User: The target is a winged helix-turn-helix domain-containing protein from Acinetobacter.

Target sequence: MDHSHIAAFQRFIAVIKAVANLPVATVKEVRNSAIPNLSCRQVQIYLKNLVETGYLRAVGNGSSEYRYYLTEQSKQLFNVTGEQS

Starting minibinder: MSEEELFEEILKAIADVMKASPEYQEIIERMAKKLGELDRKEEIKKKAAREFTELMMKLHLKQGGSIEDLRKNAKEFAEVFIEAFIDLMESLLQ

Computed backbone of the complex, before any changes:
Amino acid sequence: MDHSHIAAFQRFIAVIKAVANLPVATVKEVRNSAIPNLSCRQVQIYLKNLVETGYLRAVGNGSSEYRYYLTEQSKQLFNVTGEQS
Amino acid sequence: MSEEELFEEILKAIADVMKASPEYQEIIERMAKKLGELDRKEEIKKKAAREFTELMMKLHLKQGGSIEDLRKNAKEFAEVFIEAFIDLMESLLQ
Repeated sequence: MDHSHIAAFQRFIAVIKAVANLPVATVKEVRNSAIPNLSCRQVQIYLKNLVETGYLRAVGNGSSEYRYYLTEQSKQLFNVTGEQS
Repeated sequence: MSEEELFEEILKAIADVMKASPEYQEIIERMAKKLGELDRKEEIKKKAAREFTELMMKLHLKQGGSIEDLRKNAKEFAEVFIEAFIDLMESLLQ
């Protein structure tokens, strides 16, 4: 059993859960809520992967702070009715 | 083995974990009740299993994980998800 891939999956799920629950989901807020033992840079990698696979959406002007939202795919996964655009 | 056969194999493992989890069954029922969709409970379960299977495959492969690791450990992956799903839905259904 490859426990490193299980742990990575746990972190992905924790990040999605944090984005679903946070009023404003920035890298810092997601880190503090989901995986505070990792750096913000490490958390950005999880967020990027979730954006690239279609589970999150990143909204920003390319400056210092993006906000993350669940995509429809993620909302269907958890059957969440909240709107985060 | 085709990608479709792998998906169905993993889906079966996930569905089995979901069936064996009374806590998951109760959360789905509470969610369906809140949405006024108790008559669609089984449809919601089937959709959730398929959506989770897709999530697990996409993220694991994105991380460079092997197909063999997914197949061997699908039950543990499903258990991790279901525990997190229960925790998330408890907070959202409050």

All structures and binding effects here come from computation rather than measurement.

Binder V80 rests against target F9 and Q10. Could V80K cost the binder some of its predicted grip?

Reply: Yes, the predicted grip loosens, and the candidate has no reliable placement. A charged lysine probably fits poorly against the ring of target F9. The starting design remains the reference.

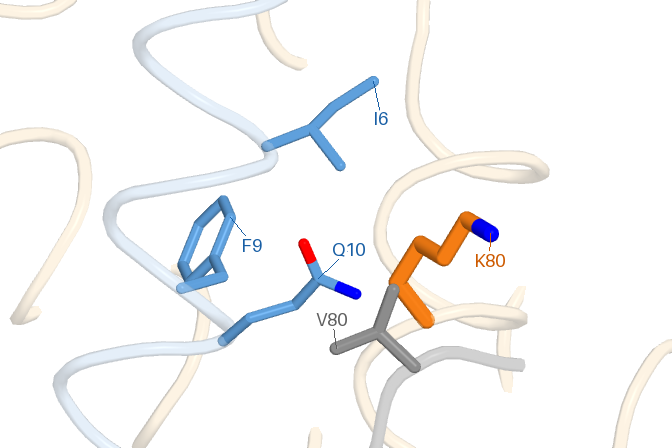
V80K near target I6, F9 and Q10, with the old side chain gray, the new one orange and target residues blue. Only one of the repeated predictions is pictured each time, with dashes for its possible hydrogen bonds; the text goes by what most predictions agree on, which may be fewer bonds.

User: Binder L59 sits among target F12, L50 and T53, while S91 grazes target N21. Is L59Y+S91H worth synthesizing for tighter binding?

Reply: No, it is predicted to bind far worse, and its position is uncertain. Tyrosine may be too bulky for leucine's niche, though the two mutations cannot be separated here.

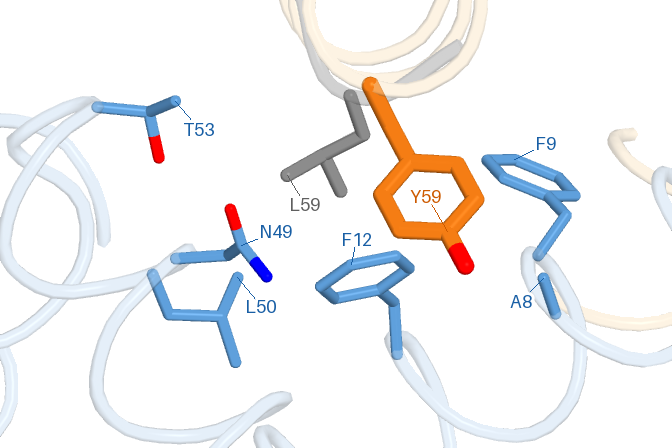
L59Y with target A8, F9, F12, N49, L50 and T53.

User: Binder F52 touches target F9, and K58 lies against target Y55. Does F52R+K58Y weaken predicted binding?

Reply: Yes, predicted binding falls sharply, with no dependable arrangement of the complex. Replacing an aromatic contact with a charge is a plausible cause, but K58Y may contribute.

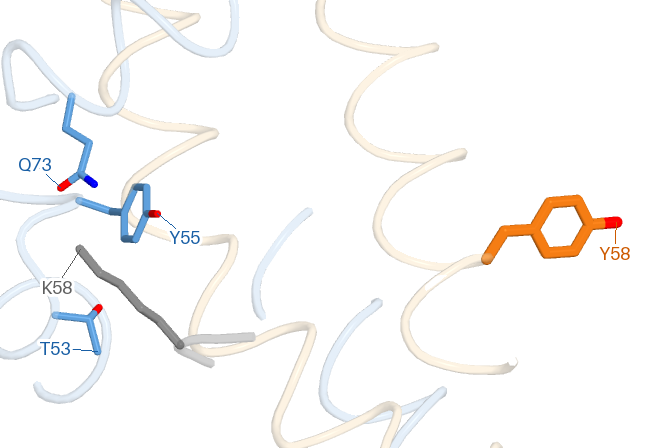
K58Y, overlaid on the reference pose, with target T53, Y55 and Q73.

User: Binder R30 has no lasting target contact, and H60 meets target H5. Tell me plainly whether R30K+H60F helps or harms.

Reply: It harms predicted binding. K30 makes no lasting contact either, and F60 still meets target H5, so the contacts don't explain the loss.

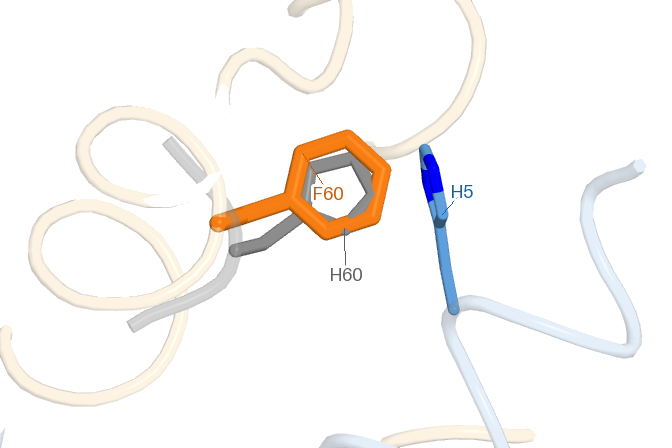
H60F beside target H5.

User: Binder E51 touches target L77. K62 lies against target N49, E52 and T53, forming a salt bridge with E52. What happens with E51Y+K62Q?

Reply: Binding is expected to deteriorate. Y51 keeps target L77 and adds a hydrogen bond to Q76, while Q62 trades the salt bridge for hydrogen bonds to target E52 and the N49 backbone. These bonds may not repay the cost of displacing water, but neither mutation can be blamed alone.

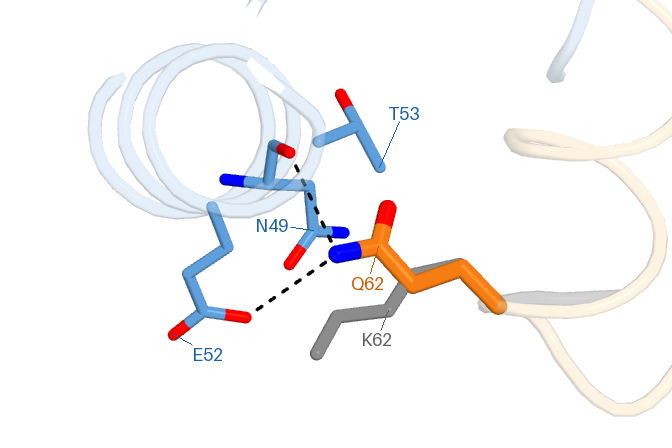
K62Q with target N49, E52 and T53.

User: In binder helix 4, D69 sits near the like charge of target D2, and F77 covers target H5, I6 and F9. Could D69K+F77L cost some grip?

Reply: No, the modelled grip stays about as before, and the reference stands. K69 removes the like-charge pairing and touches target H5, while L77 keeps only target I6 and F9. A gain and a loss may cancel, or both may matter little.

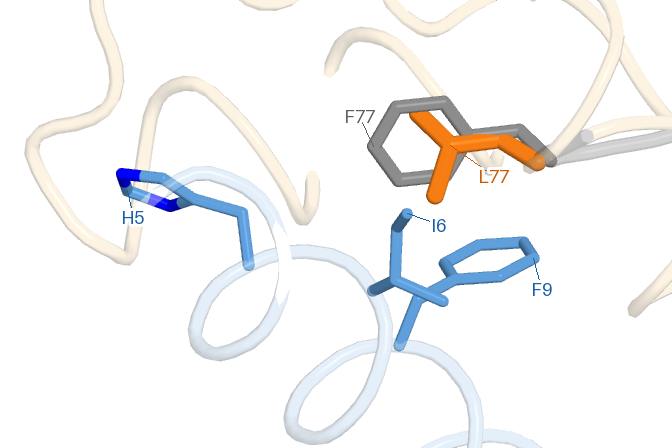
F77L with target H5, I6 and F9.

User: Back to binder K62 and its salt bridge with target E52: is K62R worth synthesizing?

Reply: Probably not; predicted binding looks unchanged. R62 keeps the bridge and hydrogen-bonds to target N49 but leaves T53, and binder L55 gains target F9. The two long, positive side chains seem interchangeable here.

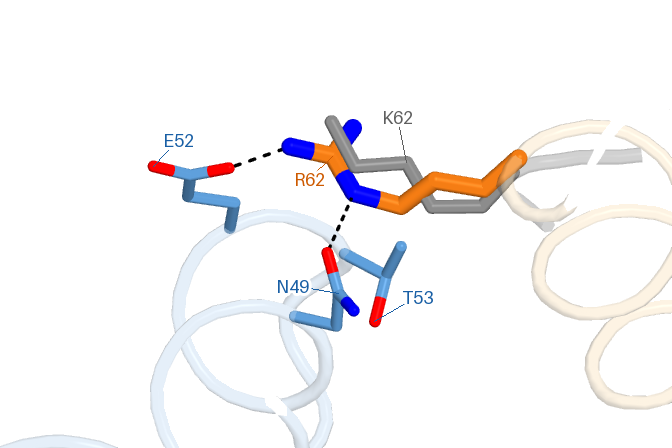
K62R with target N49, E52 and T53.

User: Binder K58 leans on target Y55, and L59 on target F12, L50 and T53. Does K58E+L59V weaken binding?

Reply: Yes, the predicted loss is large, and no trustworthy pose emerges. Valine may be too short to fill leucine's place, and it favors helices less. The neighboring charge reversal could also matter.

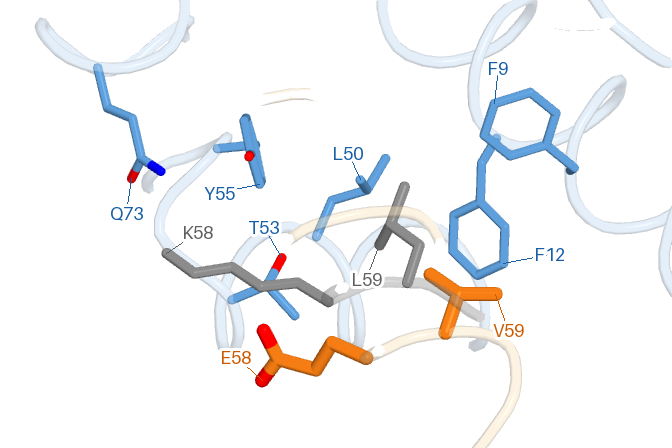
K58E+L59V with target F9, F12, L50, T53, Y55 and Q73.

User: L59F+D69A changes that same leucine and removes the binder's negative charge near target D2. Plainly, does it help or harm?

Reply: It harms predicted binding badly, leaving the binder's placement unclear. Removing a repulsion seems unlikely to do that, so I suspect the rigid ring at 59 fits poorly, although it is not tested alone.

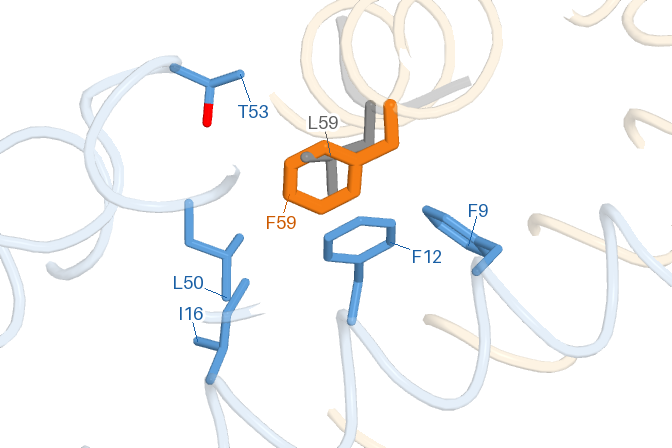
L59F with target F9, F12, I16, L50 and T53.

User: Binder F77 contacts target H5, I6 and F9. What happens when the binder carries F77Y?

Reply: Predicted binding improves, and this candidate becomes the reference. Y77 touches the same residues, so the contacts offer no clear reason. Its hydroxyl may suit a partly exposed edge while the ring preserves the packing.

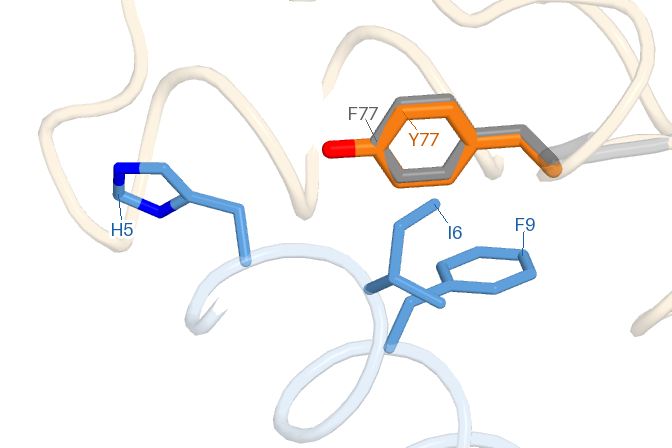
F77Y with target H5, I6 and F9.

User: In this reference, binder L59 nestles among target F9, F12, L50 and T53. Could L59K cost some grip?

Reply: Yes, the computed grip loosens greatly, with no convincing pose. This mutation isolates position 59, where burying a charge is probably costly. Alongside the tyrosine, valine and phenylalanine candidates, it suggests that the site needs both leucine's shape and its nonpolar character.

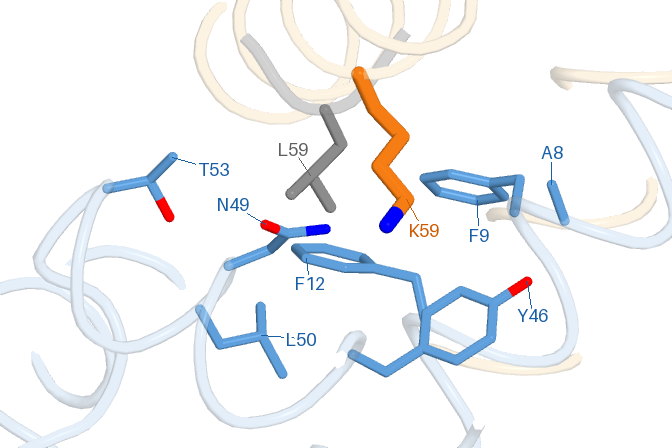
L59K with target A8, F9, F12, Y46, N49, L50 and T53.

User: Binder I10, in helix 1, makes no persistent contact with the target. Is I10A worth synthesizing?

Reply: Yes, likely worth it: predicted binding improves, and I10A joins F77Y in the reference. A10 makes no persistent contact either, but the binder shifts. Its F52 gains target L77 and F78, and its H60 gains target F9. Hydrogen bonds to target Q73 and Y55 disappear, as does binder K58's contact with Y55. A smaller side chain may let the helices settle differently against the target's hydrophobic surface.

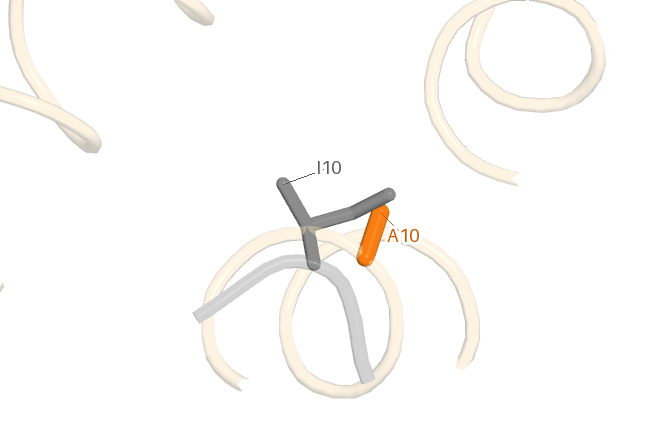
I10A, with the old binder overlaid on the new pose and no target residue close enough to draw.

User: Binder E37, in a loop, only brushes target V80 and T81. Does E37L weaken binding?

Reply: Yes, in the prediction it does. L37 finds no stable partner, and binder Q63 loses target A8. The leucine is probably left facing water, where glutamate is more comfortable.

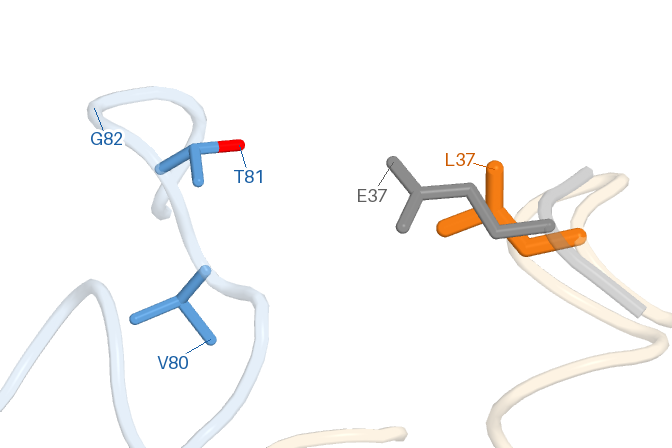
E37L near target V80, T81 and G82.

User: Binder L88, in helix 4, lies against target I16, K17 and F78. Tell me plainly whether L88R helps or harms.

Reply: It harms predicted binding severely. R88 retains only target F78, and the binder shifts, gaining some contacts while losing others, including that of its F52 with target L77. Arginine probably suits neither the hydrophobic patch nor the positive charge of target K17.

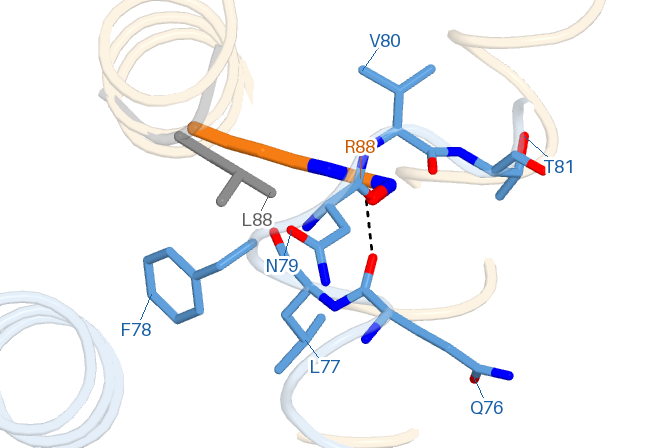
L88R, with the old binder overlaid on the new pose, near target Q76, L77, F78, N79, V80 and T81.

User: Binder V80 now touches target M1, I6 and F9. What happens with V80L?

Reply: Binding is predicted to deteriorate. L80 loses target M1 and binder E51 loses target L77, although binder N73 gains a hydrogen bond to the target M1 backbone and D87 reaches target K17. Since lysine also fares worse, this position may prefer a compact side chain.

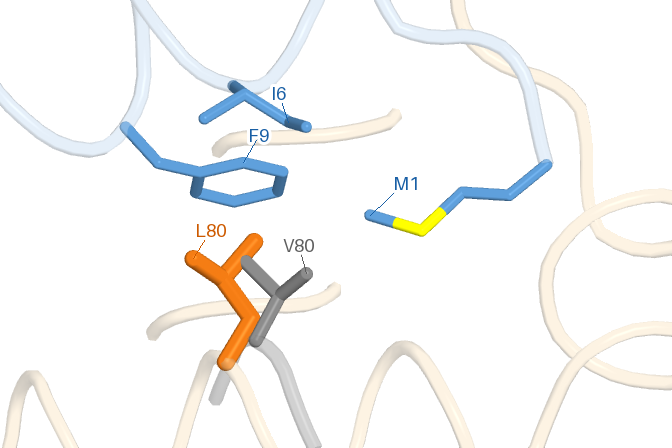
V80L with target M1, I6 and F9.

User: Binder G65, in the loop between helices 3 and 4, scarcely reaches target H5. Could G65N cost some grip?

Reply: Yes, the predicted grip loosens a great deal, even though N65 hydrogen-bonds to target H5 and binder D87 gains target K17. The contacts don't account for this. Glycine may allow a turn that asparagine strains.

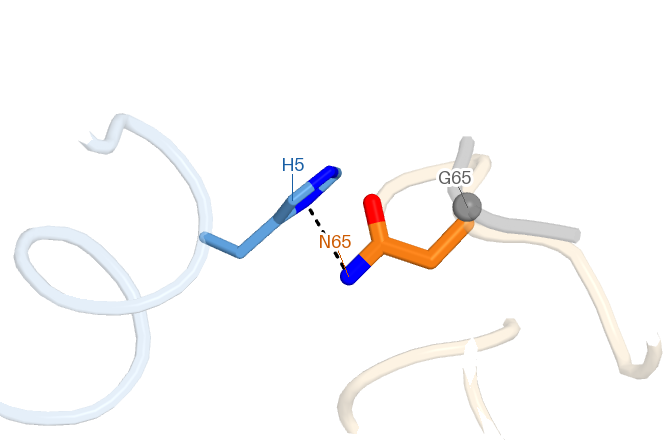
G65N beside target H5.

User: Binder K47, in helix 3, makes only glancing contact with target Q76. Is K47Y worth synthesizing?

Reply: No, it is expected to bind much worse. The pose is too uncertain to show why, though a bulky ring may crowd the rim of the interface.

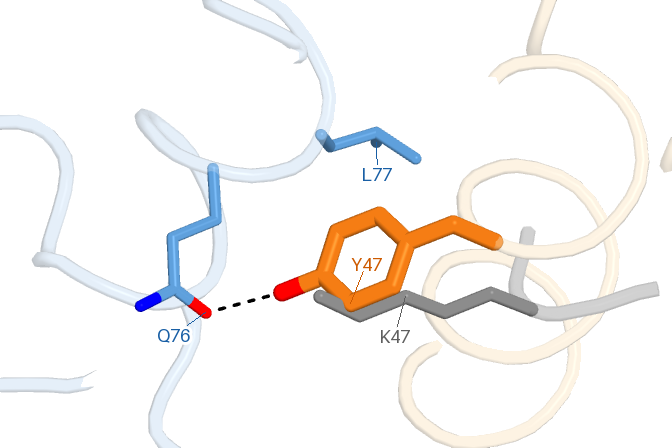
K47Y near target Q76 and L77.

User: Binder K62 touches target N49, E52 and T53, with its salt bridge to E52. S91 now touches target K17 and hydrogen-bonds to N21. Does K62L+S91D weaken binding?

Reply: No, it greatly strengthens predicted binding, and both mutations enter the reference. L62 lies against target N49 and E52, giving up T53 and the salt bridge. D91 keeps serine's contacts. Leucine may stabilize the helix while still covering the target, and aspartate may benefit from the positive charge of target K17. Neither can take the credit alone.

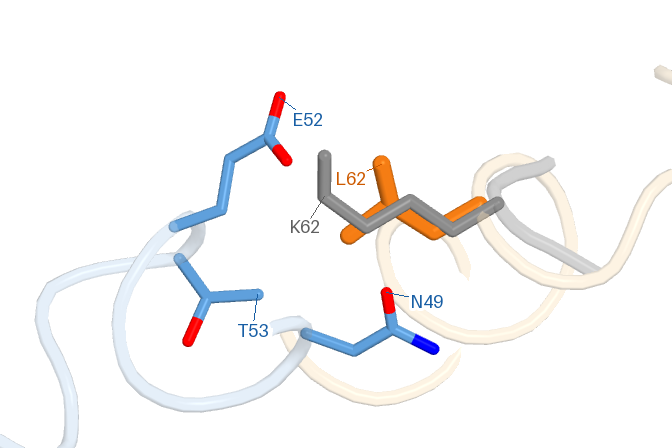
K62L with target N49, E52 and T53.

User: Binder M56 rests on target F9, and L92 on target F78. Plainly, does M56F+L92E help or harm?

Reply: It harms predicted binding greatly, so the reference stands. F56 keeps target F9 and adds I13, but E92 leaves target F78 and sits near the like charge of target E83. New contacts form with target V80, T81 and G82, while binder L55 and L59 both lose target T53. Repulsion and lost hydrophobic packing are plausible causes, as is crowding by the new ring.

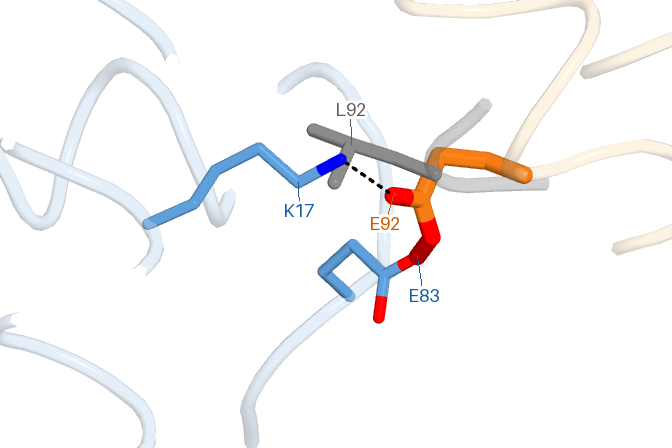
L92E, with the old binder overlaid on the new pose, near target K17 and E83.

User: Which design is best overall?

Reply: The one carrying I10A+K62L+F77Y+S91D. It is predicted to bind far better than the start, with a confidently modelled interface.

Final sequence: MSEEELFEEALKAIADVMKASPEYQEIIERMAKKLGELDRKEEIKKKAAREFTELMMKLHLLQGGSIEDLRKNAKEYAEVFIEAFIDLMEDLLQ

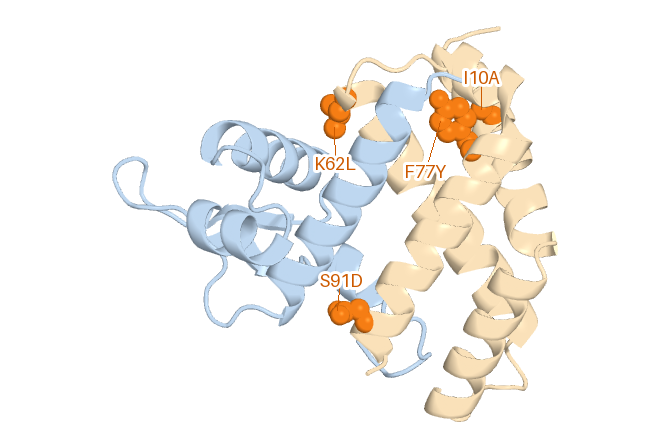
The final complex, with the target pale blue, the binder pale orange and side chains that differ from the start as orange spheres.

User: What does this target want from a binder?

Reply: The predictions favor a hydrophobic face on binder helices 3 and 4. Binder M56, Y77, V80 and F81 gather around target F9, while F52, L88, M89 and L92 cover target F78. Binder L59 fits against target F12, L50 and T53.

On that face, they favor leucine at 59 and 88, compact valine at 80 and tyrosine at 77. At the edges they favor leucine at 62 together with aspartate at 91, so the salt bridge to target E52 appears dispensable. Away from the main contacts, they prefer alanine at 10 and keeping binder E37, K47 and G65.

They argue against putting charges into the hydrophobic face, resizing the side chain at 59 or lengthening the one at 80. They also warn against judging a mutation by an added hydrogen bond, since several candidates gain one and are still predicted to bind worse.